# Mutations in a minibinder against a putative pterin-4-alpha-carbinolamine dehydratase

Target, a putative pterin-4-alpha-carbinolamine dehydratase (possibly one domain of it): MAYMLLDAEAVAREVAKLDGWGLGADGVSISKSFKFASFVEAFGFMAEVALVAEKLDHHPDWSNSYSRVDVTLTTHAKKQLTDRDFRLASAMDEAAARRS

Starting binder: GDDEDERRRRRLRREGRIVLRMIRRLIRFYERRVRRGIRPDRHREQVRQLRAFARQVRREFIERPPFPPRFELRVNI

Predicted starting complex, target first:
């Protein structure tokens, strides 16, 4: 599946549309920490997002610490941000909102 | 106090059991994709990571629950 590459200006616009995601100092990743009421909610979030990632053929770099999930998104194949990073970020925000 | 710690440990064990069930369901999902030949190497690795995470959940939530548990799951899923 082809990627839509984004220049720095497009990246800035896409980041500005998101809530709570930060652009990495490297300019090629975005990160967010999600906090949940419990381990069950945090892992349920990860399980839902895992299925979305398969649908999008795009996968996060993430870790879980009890009720927290730390996420970094980048397109490893291109060593930069692409449209898929922002599509997955949006899906993650929706999944988290359903658990708030 | 001691009663709060015991209630917390019981809660952690209950949460761990629920998460272990979710892990098992994810493993079955990925194993079905392996059988269908869909990204089999990737999904085999995801299953290995989930099995390792399940062992960590058992240790930290079921057998010897600390508070709060500290663990990481790093997967390219």
């Amino acid at each position: 599946m082809a990627y839509m590459l984004l220049d720095a200006e497009a990246v800035a616009r896409e980041v500005a549309k998101l809530d709570g995601w930060g652009l990495g100092a490297d300019g090629v990743s975005i990160s967010k920490s999600f906090k949940f009421a419990s381990f069950v909610e945090a892992f349920g979030f990860m399980a839902e997002v895992a299925l979305v990632a398969e649908k999008l053929d795009h996968h996060p770099d993430w870790s879980n610490s009890y009720s927290r999930v730390d996420v970094t998104l980048t397109t490893h194949a291109k060593k930069q941000l692409t449209d898929r990073d922002f599509r997955l970020a949006s899906a993650m925000d929706e999944a988290a909102a359903r658990r708030s | 106090g001691d009663d709060e710690d015991e209630r917390r440990r019981r809660r952690l064990r209950r949460e761990g059991r629920i998460v272990l069930r979710m892990i098992r369901r994810l493993i079955r999902f990925y194993e079905r994709r392996v059988r269908r030949g869909i990204r089999p190497d990737r999904h085999r690795e995801q299953v290995r990571q989930l099995r390792a995470f399940a062992r960590q959940v058992r240790r930290e939530f079921i057998e010897r629950p600390p508070f709060p548990p500290r663990f990481e799951l790093r997967v390219n899923i």

All structures were computed, and every effect on binding is a prediction drawn from them rather than a measurement.

## I18G and R74K

Mutating the binder with I18G and R74K gave a large predicted loss against the starting design, which remained the baseline. Ile18, in the first helix, had rested on target Val40, and Arg74 had grazed target Trp62; neither replacement held a steady contact. Glycine removes a hydrophobic side chain and tends to destabilize helices, which may explain the loss better than the conservative lysine does.

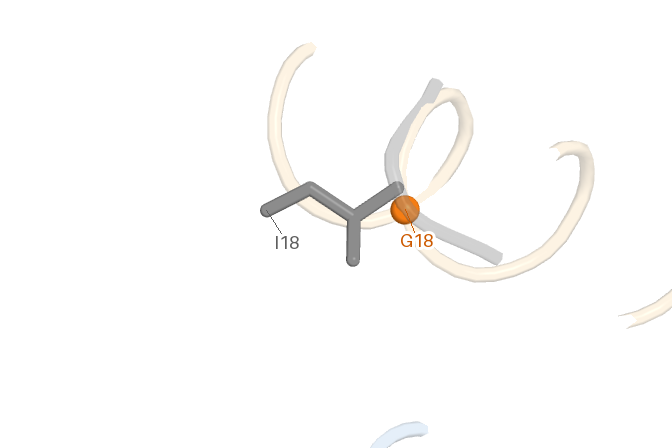
I18G, with the old binder overlaid on the new pose and no target residue near enough to draw; close-ups show old side chains in gray, new ones in orange and target residues in blue. Only one of the repeated predictions is pictured each time, with dashes for its possible hydrogen bonds; the description keeps to bonds found in a majority of the models.

## L50Q and E72D

L50Q with E72D also produced a large predicted loss. In the binder's strand, the shorter Asp72 gave up the glutamate's contact with target Ser63 and only brushed Asn64. Gln50, in the second helix, stayed marginal to target Phe43, but its polarity may have disturbed the binder's own packing, since contacts with target Phe39, Val40 and Tyr66 lapsed elsewhere.

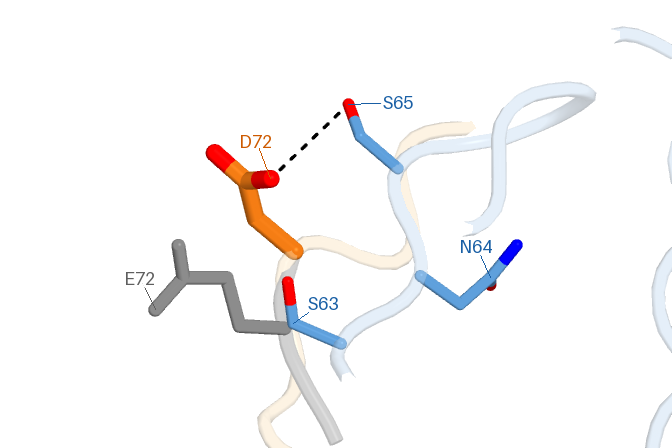
E72D beside target Ser63, Asn64 and Ser65.

## E15D and V57M

A predicted loss followed E15D and V57M. Binder Asp15 still touched target Val40 but lacked the glutamate's hydrogen bond to Tyr66, plausibly because it was too short. Binder Met57 preserved the valine's contact with target Phe39, while nearby Phe61 lost its contact with target Tyr66.

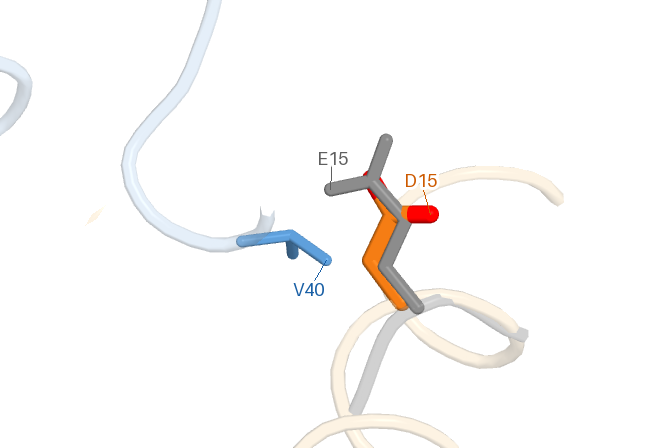
E15D near target Val40, with the old binder overlaid on the new pose.

## E72K and I77L

E72K and I77L left predicted binding essentially unchanged. Binder Lys72 kept the contact with target Ser63 and formed a backbone hydrogen bond with Asn64. The terminal Leu77 reached target Ala50 as well as Trp62. These additions brought no clear benefit, and the baseline stood.

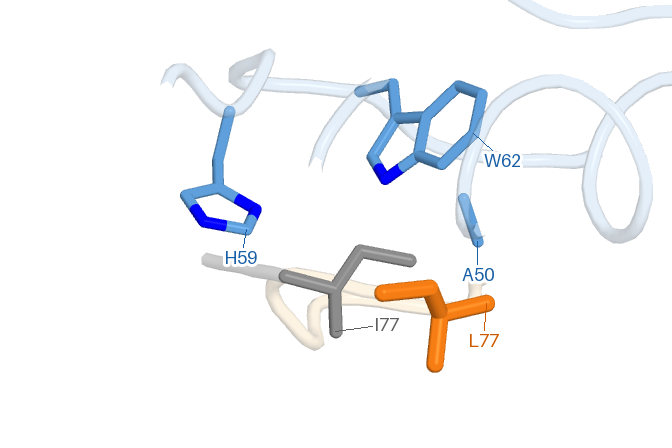
I77L among target Ala50, His59 and Trp62.

## Q46D and F61Y

The variant carrying Q46D and F61Y suffered a large predicted loss. Binder Phe61 had nestled against target Phe39 and Tyr66, whereas tyrosine only skimmed them, suggesting that its hydroxyl fitted poorly. Binder Asp46 lost the glutamine's slight contact with target Glu54 and His59, and its charge may have been repelled by Glu54.

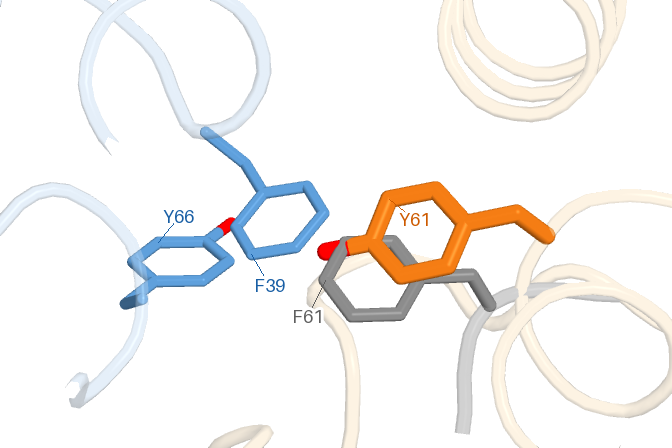
F61Y beside target Phe39 and Tyr66.

## F29I and L50V

No appreciable predicted change came from F29I and L50V, which were not retained. Binder Ile29 touched target Leu51 but no longer Glu54, and Val50 lost its faint contact with target Phe43. The salt bridge from binder Arg33 to target Glu54 also disappeared, so this end of the first helix appeared forgiving.

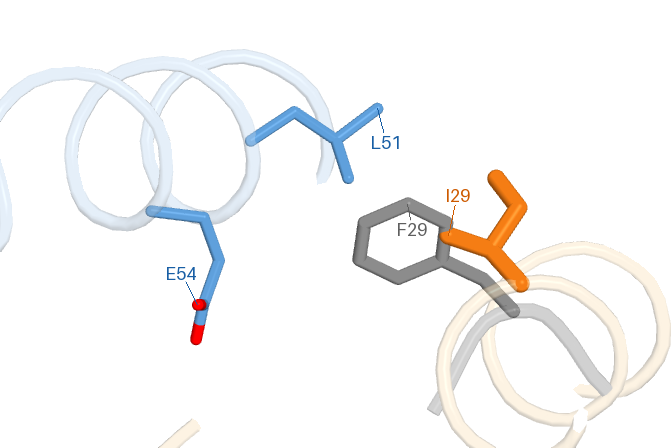
F29I beside target Leu51 and Glu54.

## V19W and R70N

V19W and R70N caused a large predicted loss, and the complex could not be modelled reliably. Binder Val19 had fitted among target Phe39, Val40 and Phe43, whereas Arg70, in a loop, had no steady partner. Crowding by tryptophan was therefore the likelier cause.

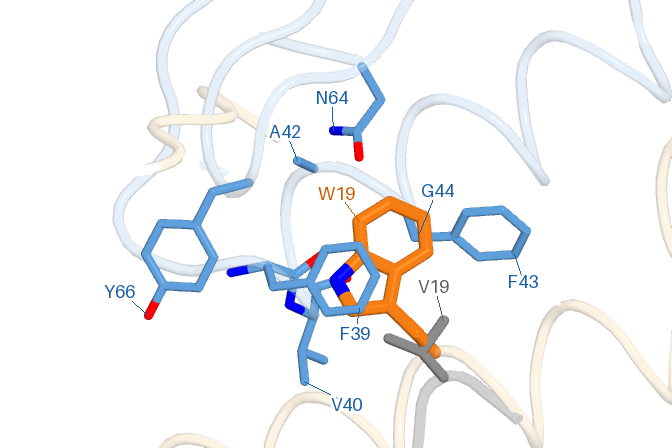
V19W, overlaid on the earlier design's pose, near target Phe39, Val40 and Phe43.

## L26F and L50H

Combining L26F and L50H brought a large predicted loss, with no dependable placement of the binder. Its Leu26 had lain against target Phe43 and Ala47, with Leu50 at the fringe of Phe43. A rigid phenyl ring or a polar imidazole could each have disrupted this hydrophobic patch.

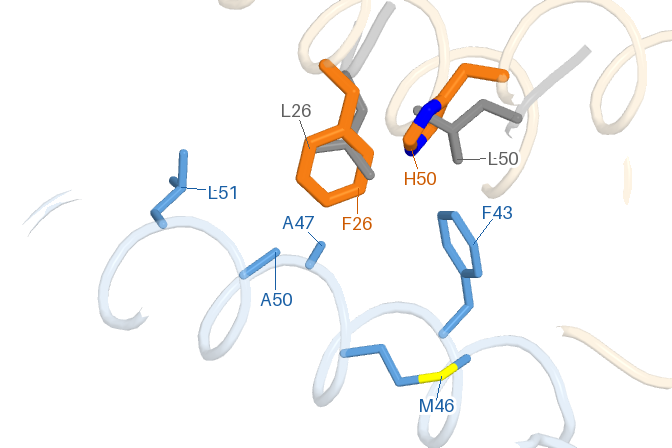
L26F and L50H facing target Phe43, Met46, Ala47, Ala50 and Leu51.

## E72R and L73R

The strand mutations E72R and L73R gave a large predicted loss, despite new backbone hydrogen bonds to target Trp62 and Asn64. Binder Arg72 approached the like-charged target Arg68, although lysine had been tolerated at 72, so charge alone was an incomplete explanation. Arg73 replaced a leucine bordering target Phe43 and Met46, probably a poor setting for a charge.

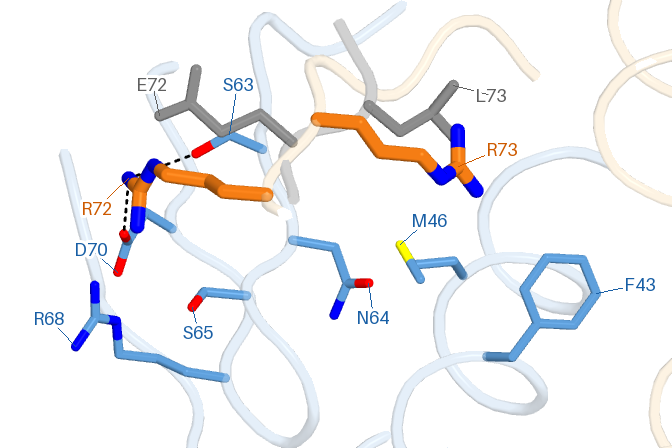
E72R and L73R near target Phe43, Met46, Asn64 and Arg68.

## E15N and L26F

With E15N and L26F there was a large predicted loss and no trustworthy model of the complex. Asparagine shortened the binder side chain that had reached target Val40 and Tyr66, and phenylalanine again enlarged the one facing Phe43 and Ala47. Both positions had featured in earlier losses, so neither could be singled out.

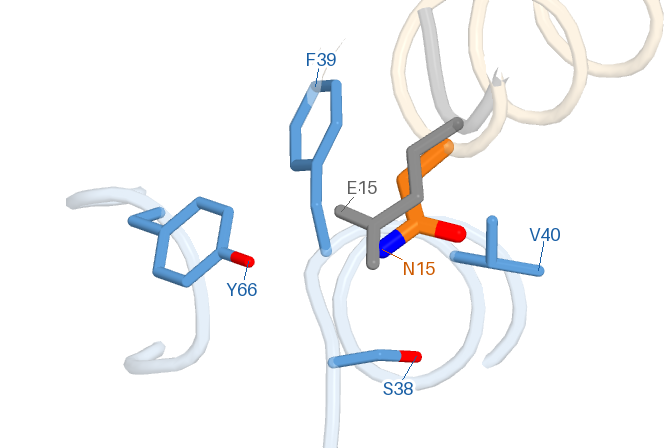
E15N, overlaid on the earlier design's pose, near target Phe39, Val40 and Tyr66.

## Q46Y and I77L

Q46Y and I77L yielded a predicted gain and became the baseline. Binder Leu77 lay against target Ala50, where isoleucine had touched Trp62, and Val75 gained a backbone hydrogen bond with target Trp62. Binder Tyr46, like the glutamine, only grazed target Glu54 and His59. The earlier neutral variant containing I77L hinted that tyrosine mattered, but its contacts did not show why.

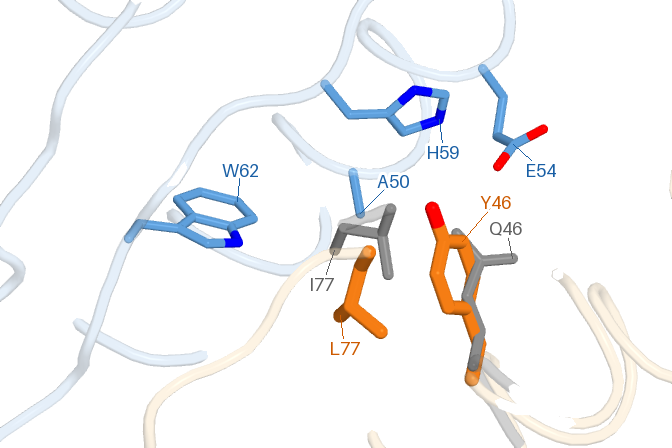
Q46Y and I77L with target Ala50, Glu54, His59 and Trp62.

## E15P and F71R

Adding E15P and F71R led to a large predicted loss and left the binding mode uncertain. Proline probably distorted the binder's first helix and could not reproduce the glutamate's hydrogen bond to target Tyr66. Arginine put a charge in place of the loop aromatic that had leaned on target Phe39.

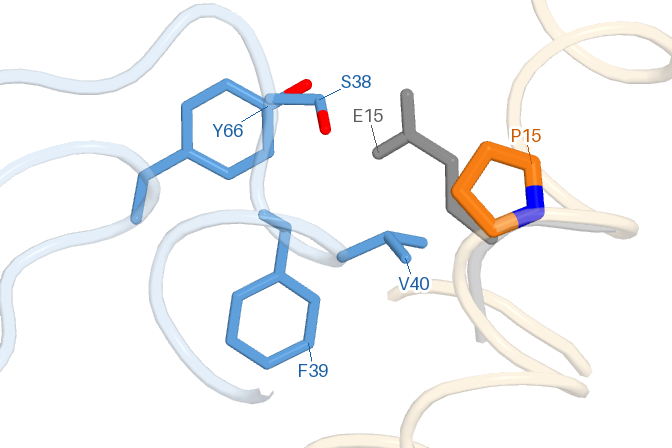
E15P, overlaid on the earlier design's pose, near target Phe39, Val40 and Tyr66.

## E72H and L73F

A predicted gain came with E72H and L73F, and both were carried forward. Binder His72 hydrogen-bonded to target Ser65, which the glutamate had scarcely reached, and Phe73 maintained the leucine's backbone bond with target Asn64. Binder Val75 also met target Ser63, and Phe53 met target Met46. A better-seated strand may have outweighed contacts shed by binder Met22 and Tyr30.

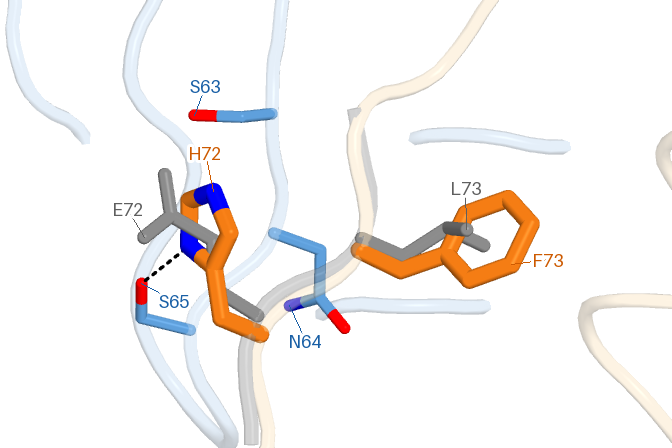
E72H and L73F along target Ser63, Asn64 and Ser65.

## I23W and L26V

I23W and L26V resulted in a large predicted loss. Binder Trp23 still touched target Phe43, while the shorter Val26 contacted Phe43 instead of Ala47. Binder Phe53 also parted from target Met46. Redistributing bulk along the first helix may have spoiled its fit against the target helix.

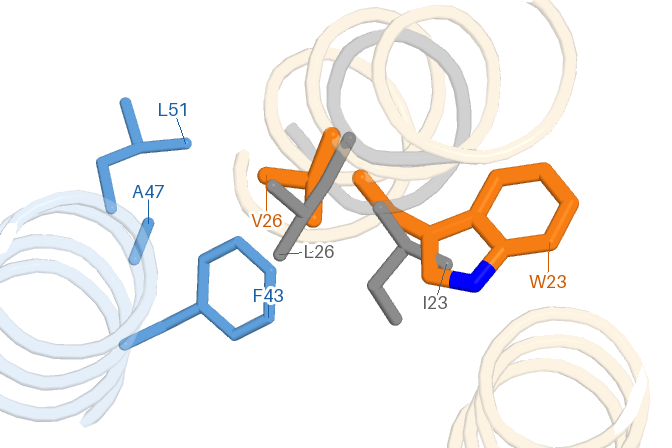
I23W and L26V opposite target Phe43, Ala47 and Leu51.

## I23V and P66E

I23V and P66E delivered a predicted gain and entered the baseline. Binder Val23 kept the isoleucine's contact with target Phe43, and loop position 66 had no steady target partner before or after. Binder Glu15 additionally settled against target Tyr66. These modest differences did not reveal which mutation helped.

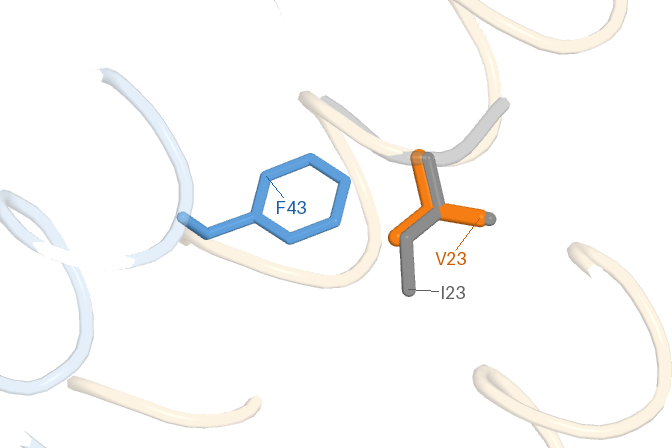
I23V beside target Phe43.

## V19Y and F71V

V19Y with F71V incurred a large predicted loss, without a credible bound arrangement. Like tryptophan, tyrosine at binder position 19 was probably too bulky for the space among target Phe39, Val40 and Phe43. Valine also removed the ring of binder Phe71, a residue that had touched target Phe39 and formed a backbone hydrogen bond with Tyr66.

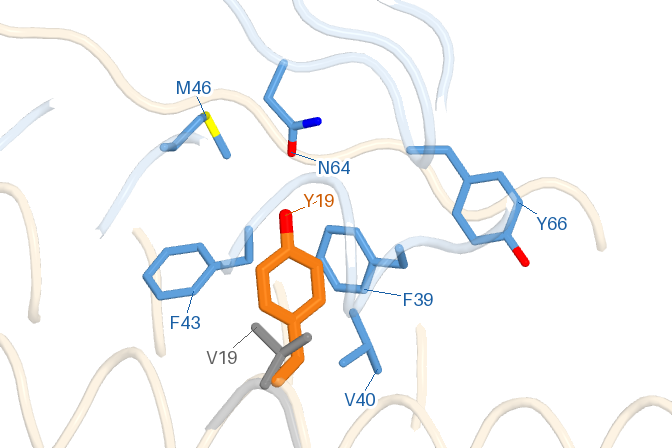
V19Y, overlaid on the earlier design's pose, near target Phe39, Val40 and Phe43.

## The resulting design

The best design combined I23V, Q46Y, P66E, E72H, L73F and I77L. It showed a large predicted gain over the start, with a confidently modelled interface.

Final binder: GDDEDERRRRRLRREGRIVLRMVRRLIRFYERRVRRGIRPDRHREYVRQLRAFARQVRREFIERPEFPPRFHFRVNL

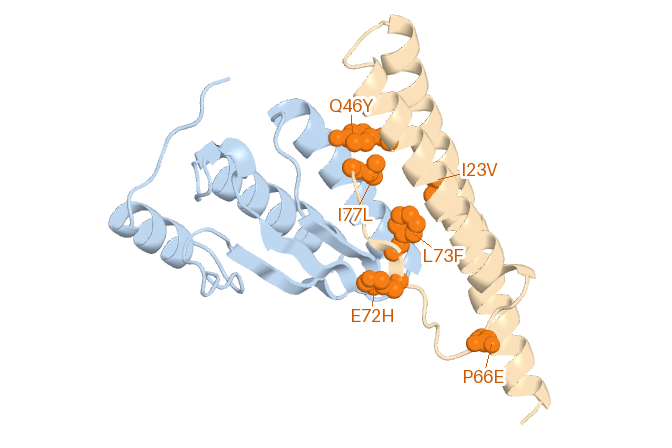
The final complex, with the target in pale blue, the binder in pale orange and side chains that differ from the start as orange spheres.

## What the predictions favored

Because mutations came in pairs, preferences at single positions remained inferences. The predictions favored a close hydrophobic fit over target Phe39, Val40, Phe43 and Ala47. On the binder, this meant Ile18, a small branched side chain at 19, valine or isoleucine at 23 and leucine at 26, with Met22, Phe53, Val57, Phe61 and Phe71 completing the cover. Binder Glu15 supplied the reach to hydrogen-bond with target Tyr66.

Along target Trp62 to Tyr66, the favored design made backbone hydrogen bonds through binder residues 71, 73 and 75. It placed an uncharged, hydrophobic side chain at 73, with His72 bonding to target Ser65 and Leu77 resting on target Ala50. At the polar edge, binder Arg39 and Arg42 formed salt bridges with target Glu54 and Asp57, respectively, His43 bonded to target Glu54, and Tyr46 ultimately bonded to target His59.

Predicted losses argued against aromatic bulk at binder positions 19 and 26, tryptophan at 23, glycine at 18, and shorter residues or proline at 15. They also discouraged polar residues at 50, aspartate at 46, paired arginines at 72 and 73, and replacement of Phe61 or Phe71.